# Shaping a minibinder against an S23 ribosomal protein

The starting design is a 93-residue minibinder that lays its second and third helices, and the acidic loop between them, along a helical face of its target, an S23 ribosomal protein from the PVC group of bacteria.

Starting design: DKIDSRKEELKEKIKKLIKQYKEAYDKADNDKELRREIKSFIEVLEKMLAILEDDDDDDFDDDVLDVISRVIERFEKELNVIIRRIKKRKKKQ

Target, possibly one domain of the protein: MTQGYRQLEVWKQGKQIAVQIYRITNGPPWDRDWGLRDQVRRAAVSIPSNIGEGDARGSNRDSIRFFRIALGSLAELETQLEIAQEIGYLPPDQLRQLAVDLQLLGARLGALIRSRSDT

The predicted pose of the binder on its target:
């Protein structure tokens, strides 16, 4: 039986998004702007990392705190991807996929927070 | 229950919309850029459908379904734009 956060759909989706960000940002034009590349990668990895850490905590209150940190990183990544699209680093079709993935992840993470807030 | 009923309604809307986008894909037969764009909409719709069909997912509530509904509505509007673009390109031939 797999343990803990690896079974959470929000963690799986967050990890898939982070992997996709690395693939998308590998090569031109991202290799000319290491600053923005590092920022999007850091925000993307932070999402599943905080979901996993929140789920590994021993209380719902601690879990919710980390899930909210993940939501903050999600908003940061959304902002950075919109900037990237507007400066020509990200094709509209790739942004379409990522934007929906992030919107759904945010909503599902919100639902998980609400579920763990019931006491 | 209410959540299950909403999920089924959204699944049917997504299936219908996928069919419509596939028809547009066929009609864009000489436009590689437009076909790539249409395919990206289909891929998102198929992903959302798979998420709704996963019975093991208990992260769903009305707010999650509201997001899906808004994406569907946006994609319905985008389909109309795509259909008009197909008509314009055929007239310029």
């Amino acid at each position: 039986m797999t343990q803990g956060y690896r079974q959470l759909e929000v963690w799986k989706q967050g990890k898939q998004i982070a992997v996709q960000i690395y693939r998308i940002t590998n090569g031109p034009p991202w290799d000319r702007d290491w600053g923005l590349r590092d920022q999007v990668r850091r925000a993307a990895v932070s999402i599943p990392s905080n979901i996993g850490e929140g789920d590994a905590r021993g209380s719902n209150r601690d879990s919710i705190r980390f899930f909210r940190i993940a939501l903050g990183s999600l908003a940061e990544l959304e902002t950075q991807l919109e900037i990237a699209q507007e400066i020509g680093y990200l094709p509209p079709d790739q942004l379409r996929q990522l934007a929906v993935d992030l919107q759904l992840l945010g909503a599902r993470l919100g639902a998980l927070i609400r579920s763990r807030s019931d006491t | 229950d209410k959540i299950d009923s909403r999920k089924e309604e959204l699944k049917e809307k997504i299936k219908k919309l996928i069919k419509q986008y596939k028809e547009a894909y066929d009609k864009a037969d000489n436009d590689k850029e437009l076909r790539r764009e249409i395919k990206s909409f289909i891929e998102v719709l198929e992903k959302m459908l798979a998420i709704l069909e996963d019975d093991d997912d208990d992260d769903f509530d009305d707010d999650v379904l509201d997001v899906i509904s808004r994406v569907i509505e946006r994609f319905e509007k985008e389909l109309n734009v795509i259909i008009r673009r197909i008509k314009k390109r055929k007239k310029k031939q």

Below, residues numbered 36 to 75 are the binder's, and all others are the target's. Nonpolar binder side chains cover Val100, Leu104 and Ala107. Helix 2 makes salt bridges to Asp93, Arg96 and Asp101, while aspartates in and near the loop meet Arg108 and Arg114. All structures and outcomes here come from computation rather than experiment.

## 1. Position 43

The first candidate changes glutamate 43 to lysine in helix 2, where Glu43 hydrogen-bonds to Gln97. Should this substitution be adopted, the target is predicted to be held about equally tightly. Lys43 only grazes Gln97, suggesting that the bond contributes little. The starting design remains the current lead.

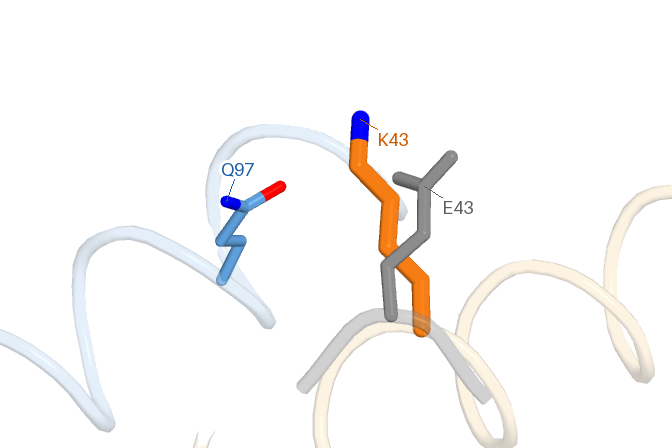
Glutamate 43 to lysine beside Gln97, with the old side chain gray, the new one orange and the target's residues blue. The close-ups each come from a single predicted structure, whose polar contacts are dashed; the discussion ignores those that don't recur across predictions.

## 2. Positions 40, 41 and 51

Helix 2 takes three substitutions: serine 40 to asparagine, phenylalanine 41 to isoleucine and isoleucine 51 to phenylalanine. Ser40 touches Asp93 and hydrogen-bonds to Arg96, Phe41 rests on Arg96, and Ile51 scarcely reaches Leu104 and Arg108. Compared with the current lead, this candidate shows a predicted gain in affinity, and all three are carried forward.

Asn40 adds contact with Gln97, Ile41 stays on Arg96, and Phe51 lies against Leu104 and Arg108. Nearby, Lys47 bonds to Gln97 and Asp54 pairs with Arg108, though some loop and helix 3 packing is lost. Fuller coverage by helix 2 may explain the gain, but no single substitution can be credited.

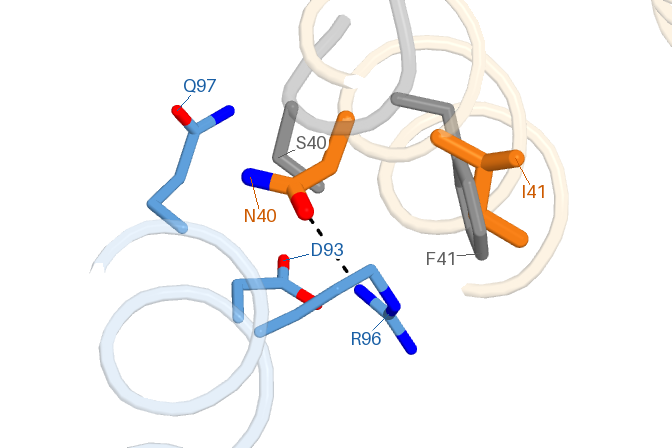
Serine 40 to asparagine and phenylalanine 41 to isoleucine, with Asp93, Arg96 and Gln97.

## 3. Position 71

Valine 71 to leucine alters a helix 3 residue that only brushes Val100 and Gln103. Once it is introduced, the design becomes a tighter binder in the model, and this candidate is now the current lead. Leu71 settles against Val100, its extra carbon probably closing a nonpolar gap.

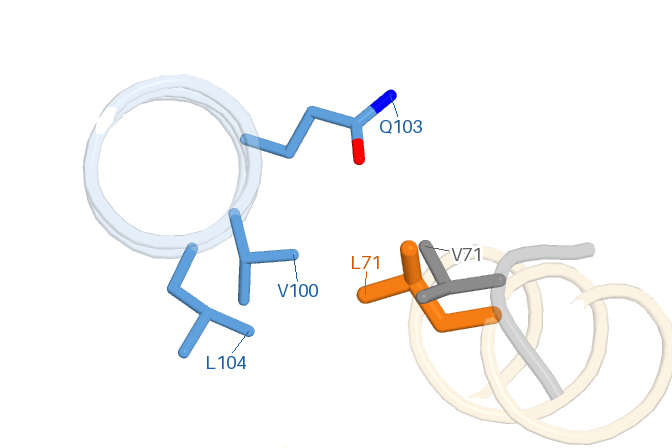
Valine 71 to leucine, with Val100, Gln103 and Leu104.

## 4. Position 57

Aspartate 57 to glutamate lengthens a loop residue paired with Arg108. There is reason to expect that binding becomes neither stronger nor weaker, so Asp57 stays. Glu57 keeps the salt bridge, and either length seems to serve.

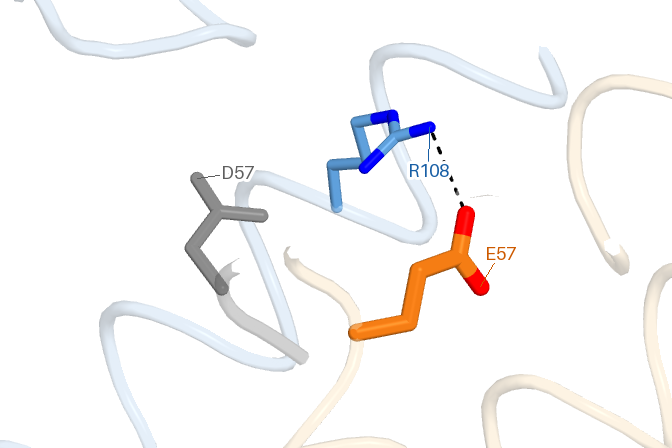
Aspartate 57 to glutamate beside Arg108, with the old binder overlaid on the new pose.

## 5. Positions 36, 61 and 68

This candidate changes arginine 36 to methionine, aspartate 61 to tyrosine and isoleucine 68 to leucine. Arg36 in helix 2 pairs with Asp93, Asp61 in the loop pairs with Arg114, and Ile68 in helix 3 skims Leu104. Its modelled grip is far looser than before, and it is set aside.

Tyr61 lies on Ala111 and Arg114, and Leu68 meets Leu104, but Met36 hardly reaches Asp93. Both salt bridges are gone, and the added packing apparently cannot replace them.

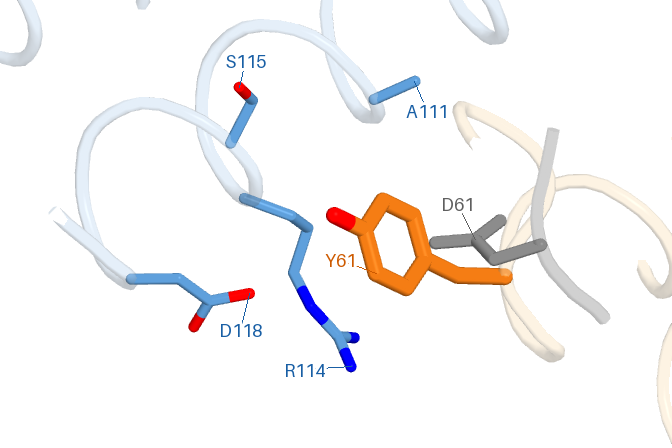
Aspartate 61 to tyrosine, with Ala111, Arg114, Ser115 and Asp118.

## 6. Positions 40, 43 and 54

Next come asparagine 40 to arginine, glutamate 43 to histidine and aspartate 54 to serine. Asn40 hydrogen-bonds with Asp93, Arg96 and Gln97, partly through backbone atoms. Glu43 bonds to Gln97, and the loop's Asp54 pairs with Arg108 near Glu9. If these substitutions are made, binding is expected to be much poorer, so none is kept.

Arg40 gains a salt bridge to Asp93, but His43 has no stable partner and Ser54 only grazes Arg108. One new ion pair probably cannot repay the loss of a polar network.

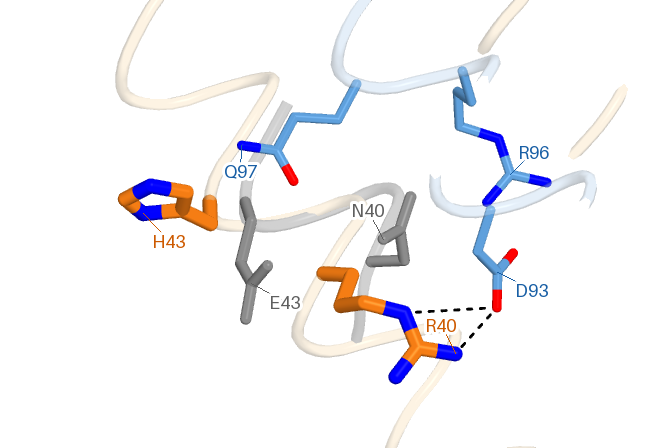
Asparagine 40 to arginine and glutamate 43 to histidine, with Asp93, Arg96 and Gln97.

## 7. Positions 37, 51 and 58

The substitutions are glutamate 37 to arginine, phenylalanine 51 to leucine and aspartate 58 to asparagine. In helix 2, Glu37 pairs with Arg96 and Phe51 covers Leu104 and Arg108, while the loop's Asp58 makes no lasting contact. Should these be adopted, the target is predicted to be held more weakly, so the current lead stands.

Arg37 puts positive charge beside Arg96, Leu51 keeps only Leu104, and Asn58 stays free. Repulsion and reduced contact with Arg108, which also loses Asp54, are plausible causes.

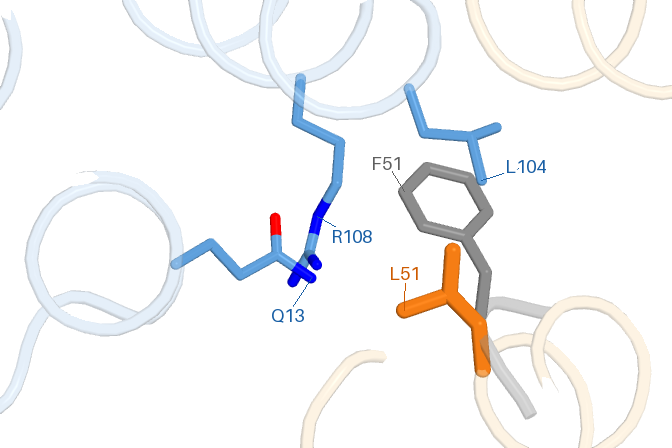
Phenylalanine 51 to leucine, with Gln13, Leu104 and Arg108.

## 8. Position 58

Aspartate 58 to proline alters the same unengaged loop residue. Compared with the current lead, the candidate shows essentially no change in computed affinity and is not kept. Pro58 lightly touches Arg108 and Ala111, probably too little to matter.

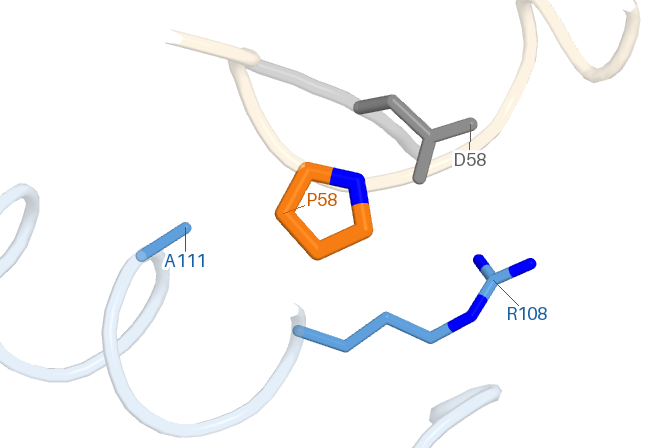
Aspartate 58 to proline, with Arg108 and Ala111.

## 9. Positions 47, 48 and 75

This candidate combines lysine 47 to tyrosine, methionine 48 to serine and phenylalanine 75 to valine. In helix 2, Lys47 bonds to Gln97 and pairs with Asp101, while Met48 brushes Val100 and Leu104. Phe75 in helix 3 covers Arg96 and Val100. Once these are introduced, the design becomes a far weaker binder in the model and is dropped.

No reliable bound arrangement emerges, so new contacts cannot explain the result. Removing a charge partner and nonpolar bulk together is a possible cause.

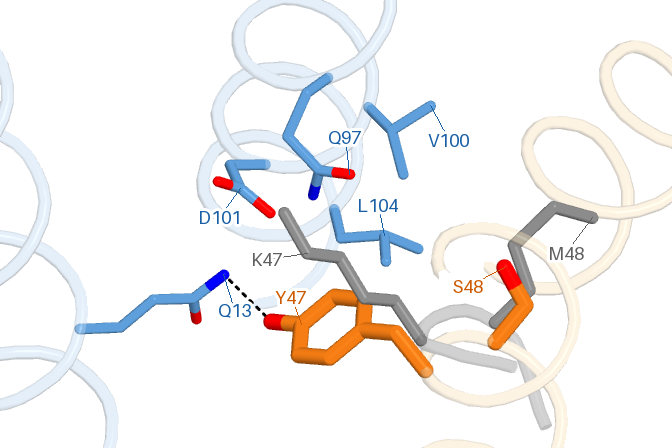
Lysine 47 to tyrosine and methionine 48 to serine, with Gln97, Val100, Asp101 and Leu104.

## 10. Positions 41, 51 and 71

Isoleucine 41 to methionine, phenylalanine 51 to tyrosine and leucine 71 to phenylalanine come together. Ile41 rests on Arg96, Phe51 on Leu104 and Arg108, and Leu71 on Val100. There is reason to expect that they make binding much weaker, and none is retained.

The new residues keep those partners, Tyr51 adds a hydrogen bond to Arg108, and Phe71 reaches Gln103. However, the Asp54 salt bridge and Asn40's backbone bond to Gln97 disappear. Extra bulk may shift the binder, though the contacts do not clearly explain so large a loss.

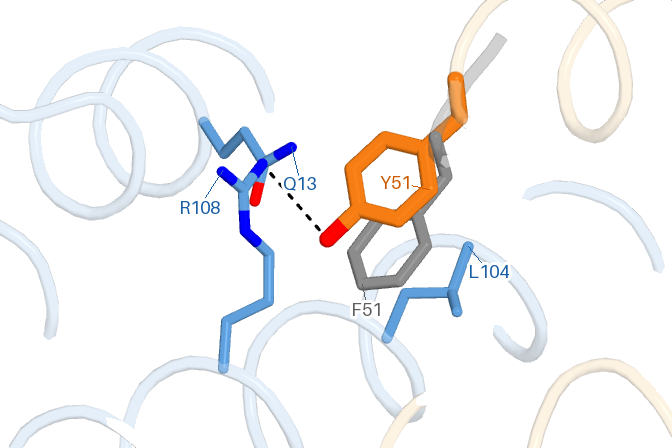
Phenylalanine 51 to tyrosine, with Gln13, Leu104 and Arg108.

## 11. Position 48

Methionine 48 to leucine replaces a side chain at the fringe of Val100 and Leu104. The candidate's predicted grip is no tighter or looser than before, so Met48 stays. Leu48 sits against Leu104, apparently an even exchange of similarly sized nonpolar groups.

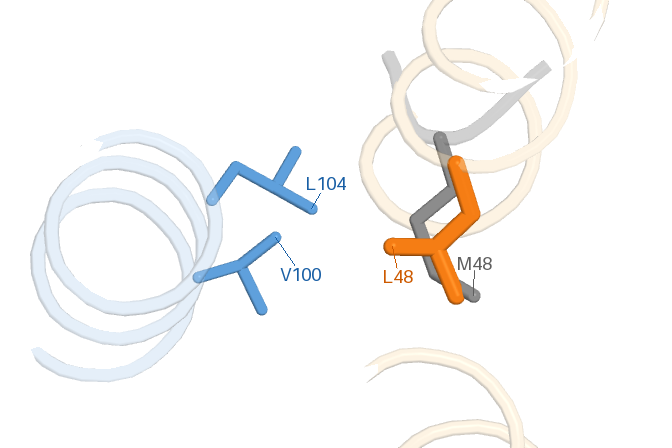
Methionine 48 to leucine, with Val100 and Leu104.

## 12. Positions 47, 67 and 75

Here the substitutions are lysine 47 to leucine, valine 67 to phenylalanine and phenylalanine 75 to leucine. Lys47 engages Gln97 and Asp101, Val67 in helix 3 touches Ala107, and Phe75 covers Arg96 and Val100. If they are made, binding is expected to be far poorer, and the current lead stands.

The binder cannot be placed with confidence. As in candidate 9, Lys47 and Phe75 are both replaced, hinting that at least one matters, although Phe67 might also crowd the interface.

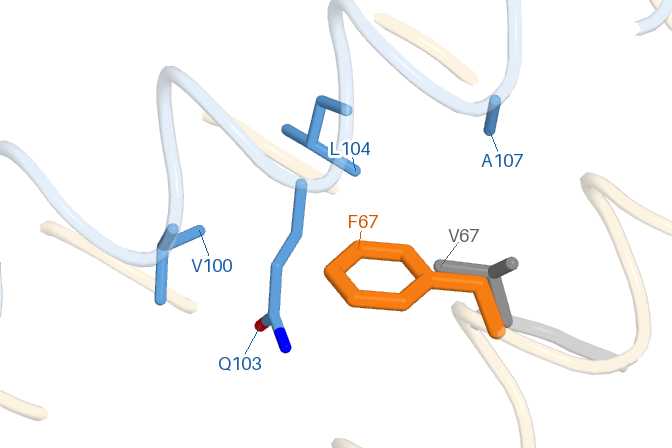
Valine 67 to phenylalanine, overlaid on the earlier design's pose, with Val100, Gln103, Leu104 and Ala107.

## 13. Positions 60, 61 and 75

This candidate changes phenylalanine 60 to glutamine, aspartate 61 to isoleucine and phenylalanine 75 to tyrosine. In the loop, Phe60 leans on Arg108 and Asp61 pairs with Arg114, while Phe75 spans Arg96 and Val100. Should these be adopted, the target is predicted to be held more weakly, so they are discarded.

Gln60 disengages, Ile61 trades the salt bridge for contact with Ala111, and Tyr75 keeps only Arg96. Asp57 also releases Arg108, so a less anchored loop may contribute.

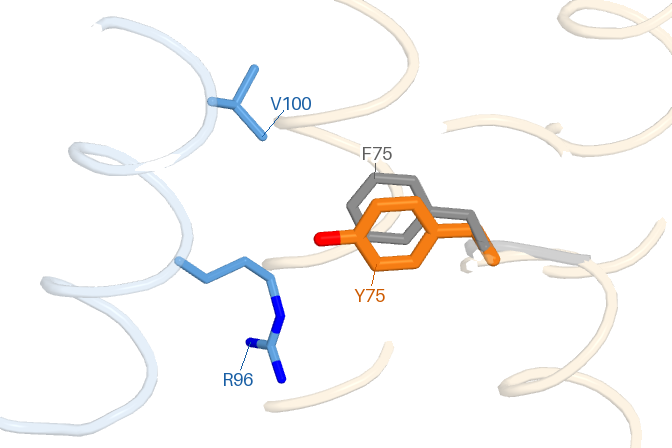
Phenylalanine 75 to tyrosine, with Arg96 and Val100.

## 14. Position 44

Valine 44 to alanine trims a helix 2 residue touching Arg96, Gln97 and Val100. Once it is introduced, the modelled binder is neither tighter nor weaker, and Val44 stays. Ala44 only skims Gln97 and Val100, suggesting that valine's packing is dispensable here.

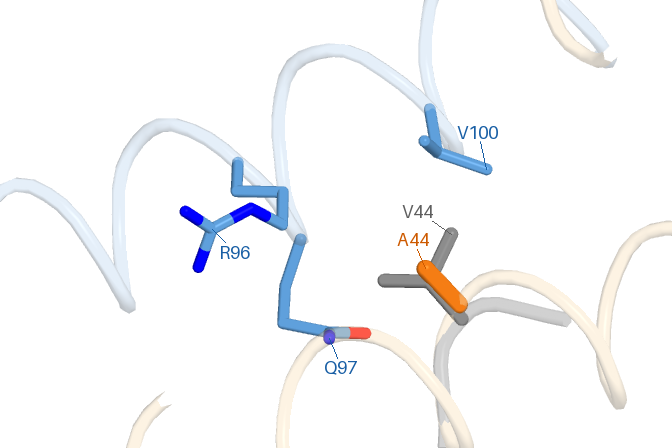
Valine 44 to alanine, with Arg96, Gln97 and Val100.

## 15. Position 41

Isoleucine 41 to valine shortens a side chain resting on Arg96. There is reason to expect that binding is about unchanged, so Ile41 remains. Val41 still reaches Arg96, which may suffice even though the Glu37 salt bridge lapses.

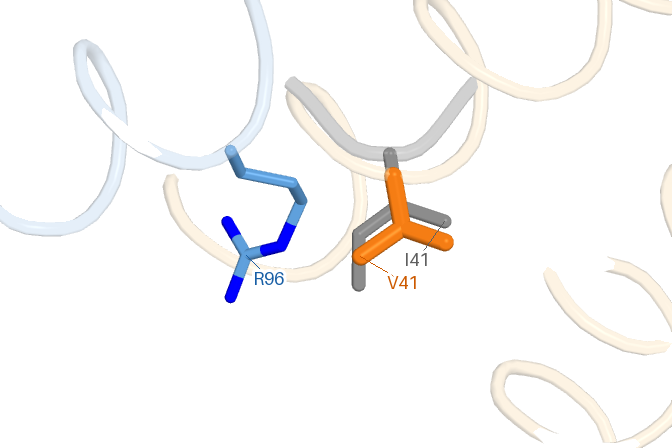
Isoleucine 41 to valine beside Arg96.

## 16. Position 54

Aspartate 54 to glutamine neutralizes a residue paired with Arg108 but close to the like-charged Glu9. The candidate's computed grip is much as before, and Asp54 is retained. Gln54 hydrogen-bonds to Arg108, and this, with relief of the repulsion, may offset the lost salt bridge.

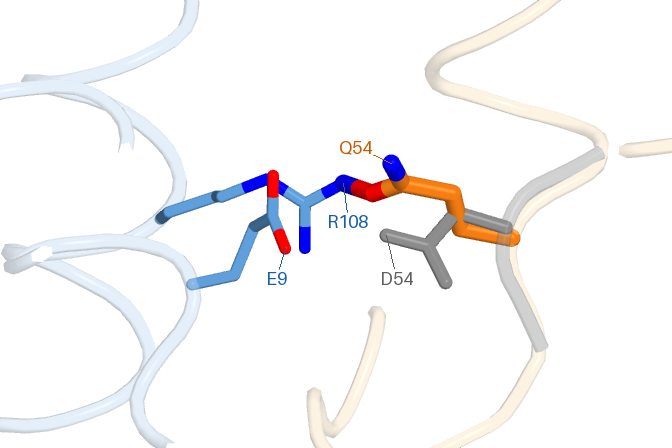
Aspartate 54 to glutamine, with Glu9 and Arg108.

## 17. Positions 44, 54 and 59

Valine 44 to glutamate joins aspartate 54 to tyrosine and aspartate 59 to isoleucine. Val44 touches Arg96, Gln97 and Val100, Asp54 pairs with Arg108, and the loop's Asp59 grazes Ala111 and Ser115. If these are made, binding is expected to be much poorer, so none is kept.

Glu44 brings negative charge near Asp101, Tyr54 loses hold of the target, and Ile59 meets Ala111. Asn40 also loses bonds to Arg96 and Gln97. Since alanine at 44 and glutamine at 54 are tolerated, the misplaced charge is a reasonable suspect, though it is not tested alone.

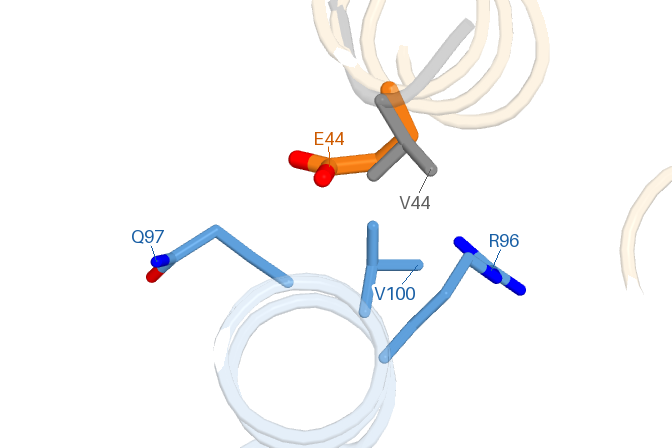
Valine 44 to glutamate, with Arg96, Gln97 and Val100.

## What this target wants

The best design is candidate 3, predicted to bind far more strongly than the start. It carries serine 40 to asparagine, phenylalanine 41 to isoleucine, isoleucine 51 to phenylalanine and valine 71 to leucine, and its interface is modelled with confidence.

Final design: DKIDSRKEELKEKIKKLIKQYKEAYDKADNDKELRREIKNIIEVLEKMLAFLEDDDDDDFDDDVLDVISRLIERFEKELNVIIRRIKKRKKKQ

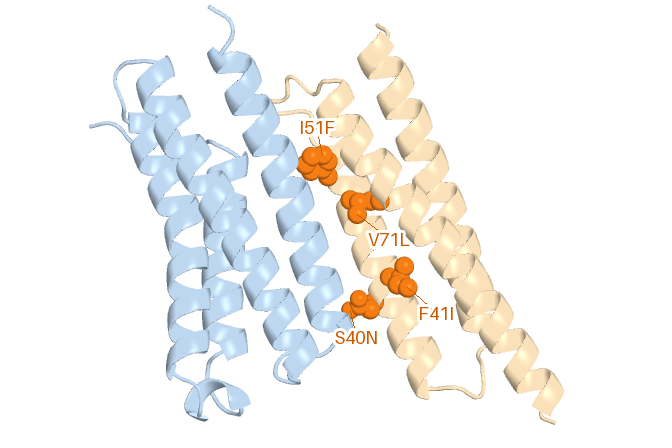
The final complex, with the target pale blue, the binder pale orange and the substituted side chains as orange spheres.

The predictions favor a fitted nonpolar center, with leucine at 71 on Val100, phenylalanine at 51 across Leu104 and Arg108, and phenylalanine at 75 across Arg96 and Val100. Only the benefit of Leu71 is shown in isolation. Around this center they favor Asn40's hydrogen bonds and complementary charges: Arg36 and Lys47 facing Asp93 and Asp101, and loop acids facing Arg108 and Arg114.

Positions 41, 44 and 48 tolerate modest nonpolar exchanges, and 43, 54, 57 and 58 each accept the single substitution tried. The combined candidates, whose effects cannot be separated, argue against placing like charges beside Arg96 or Asp101, trading salt bridges or Asn40's network for bulk, and enlarging several well-seated side chains at once.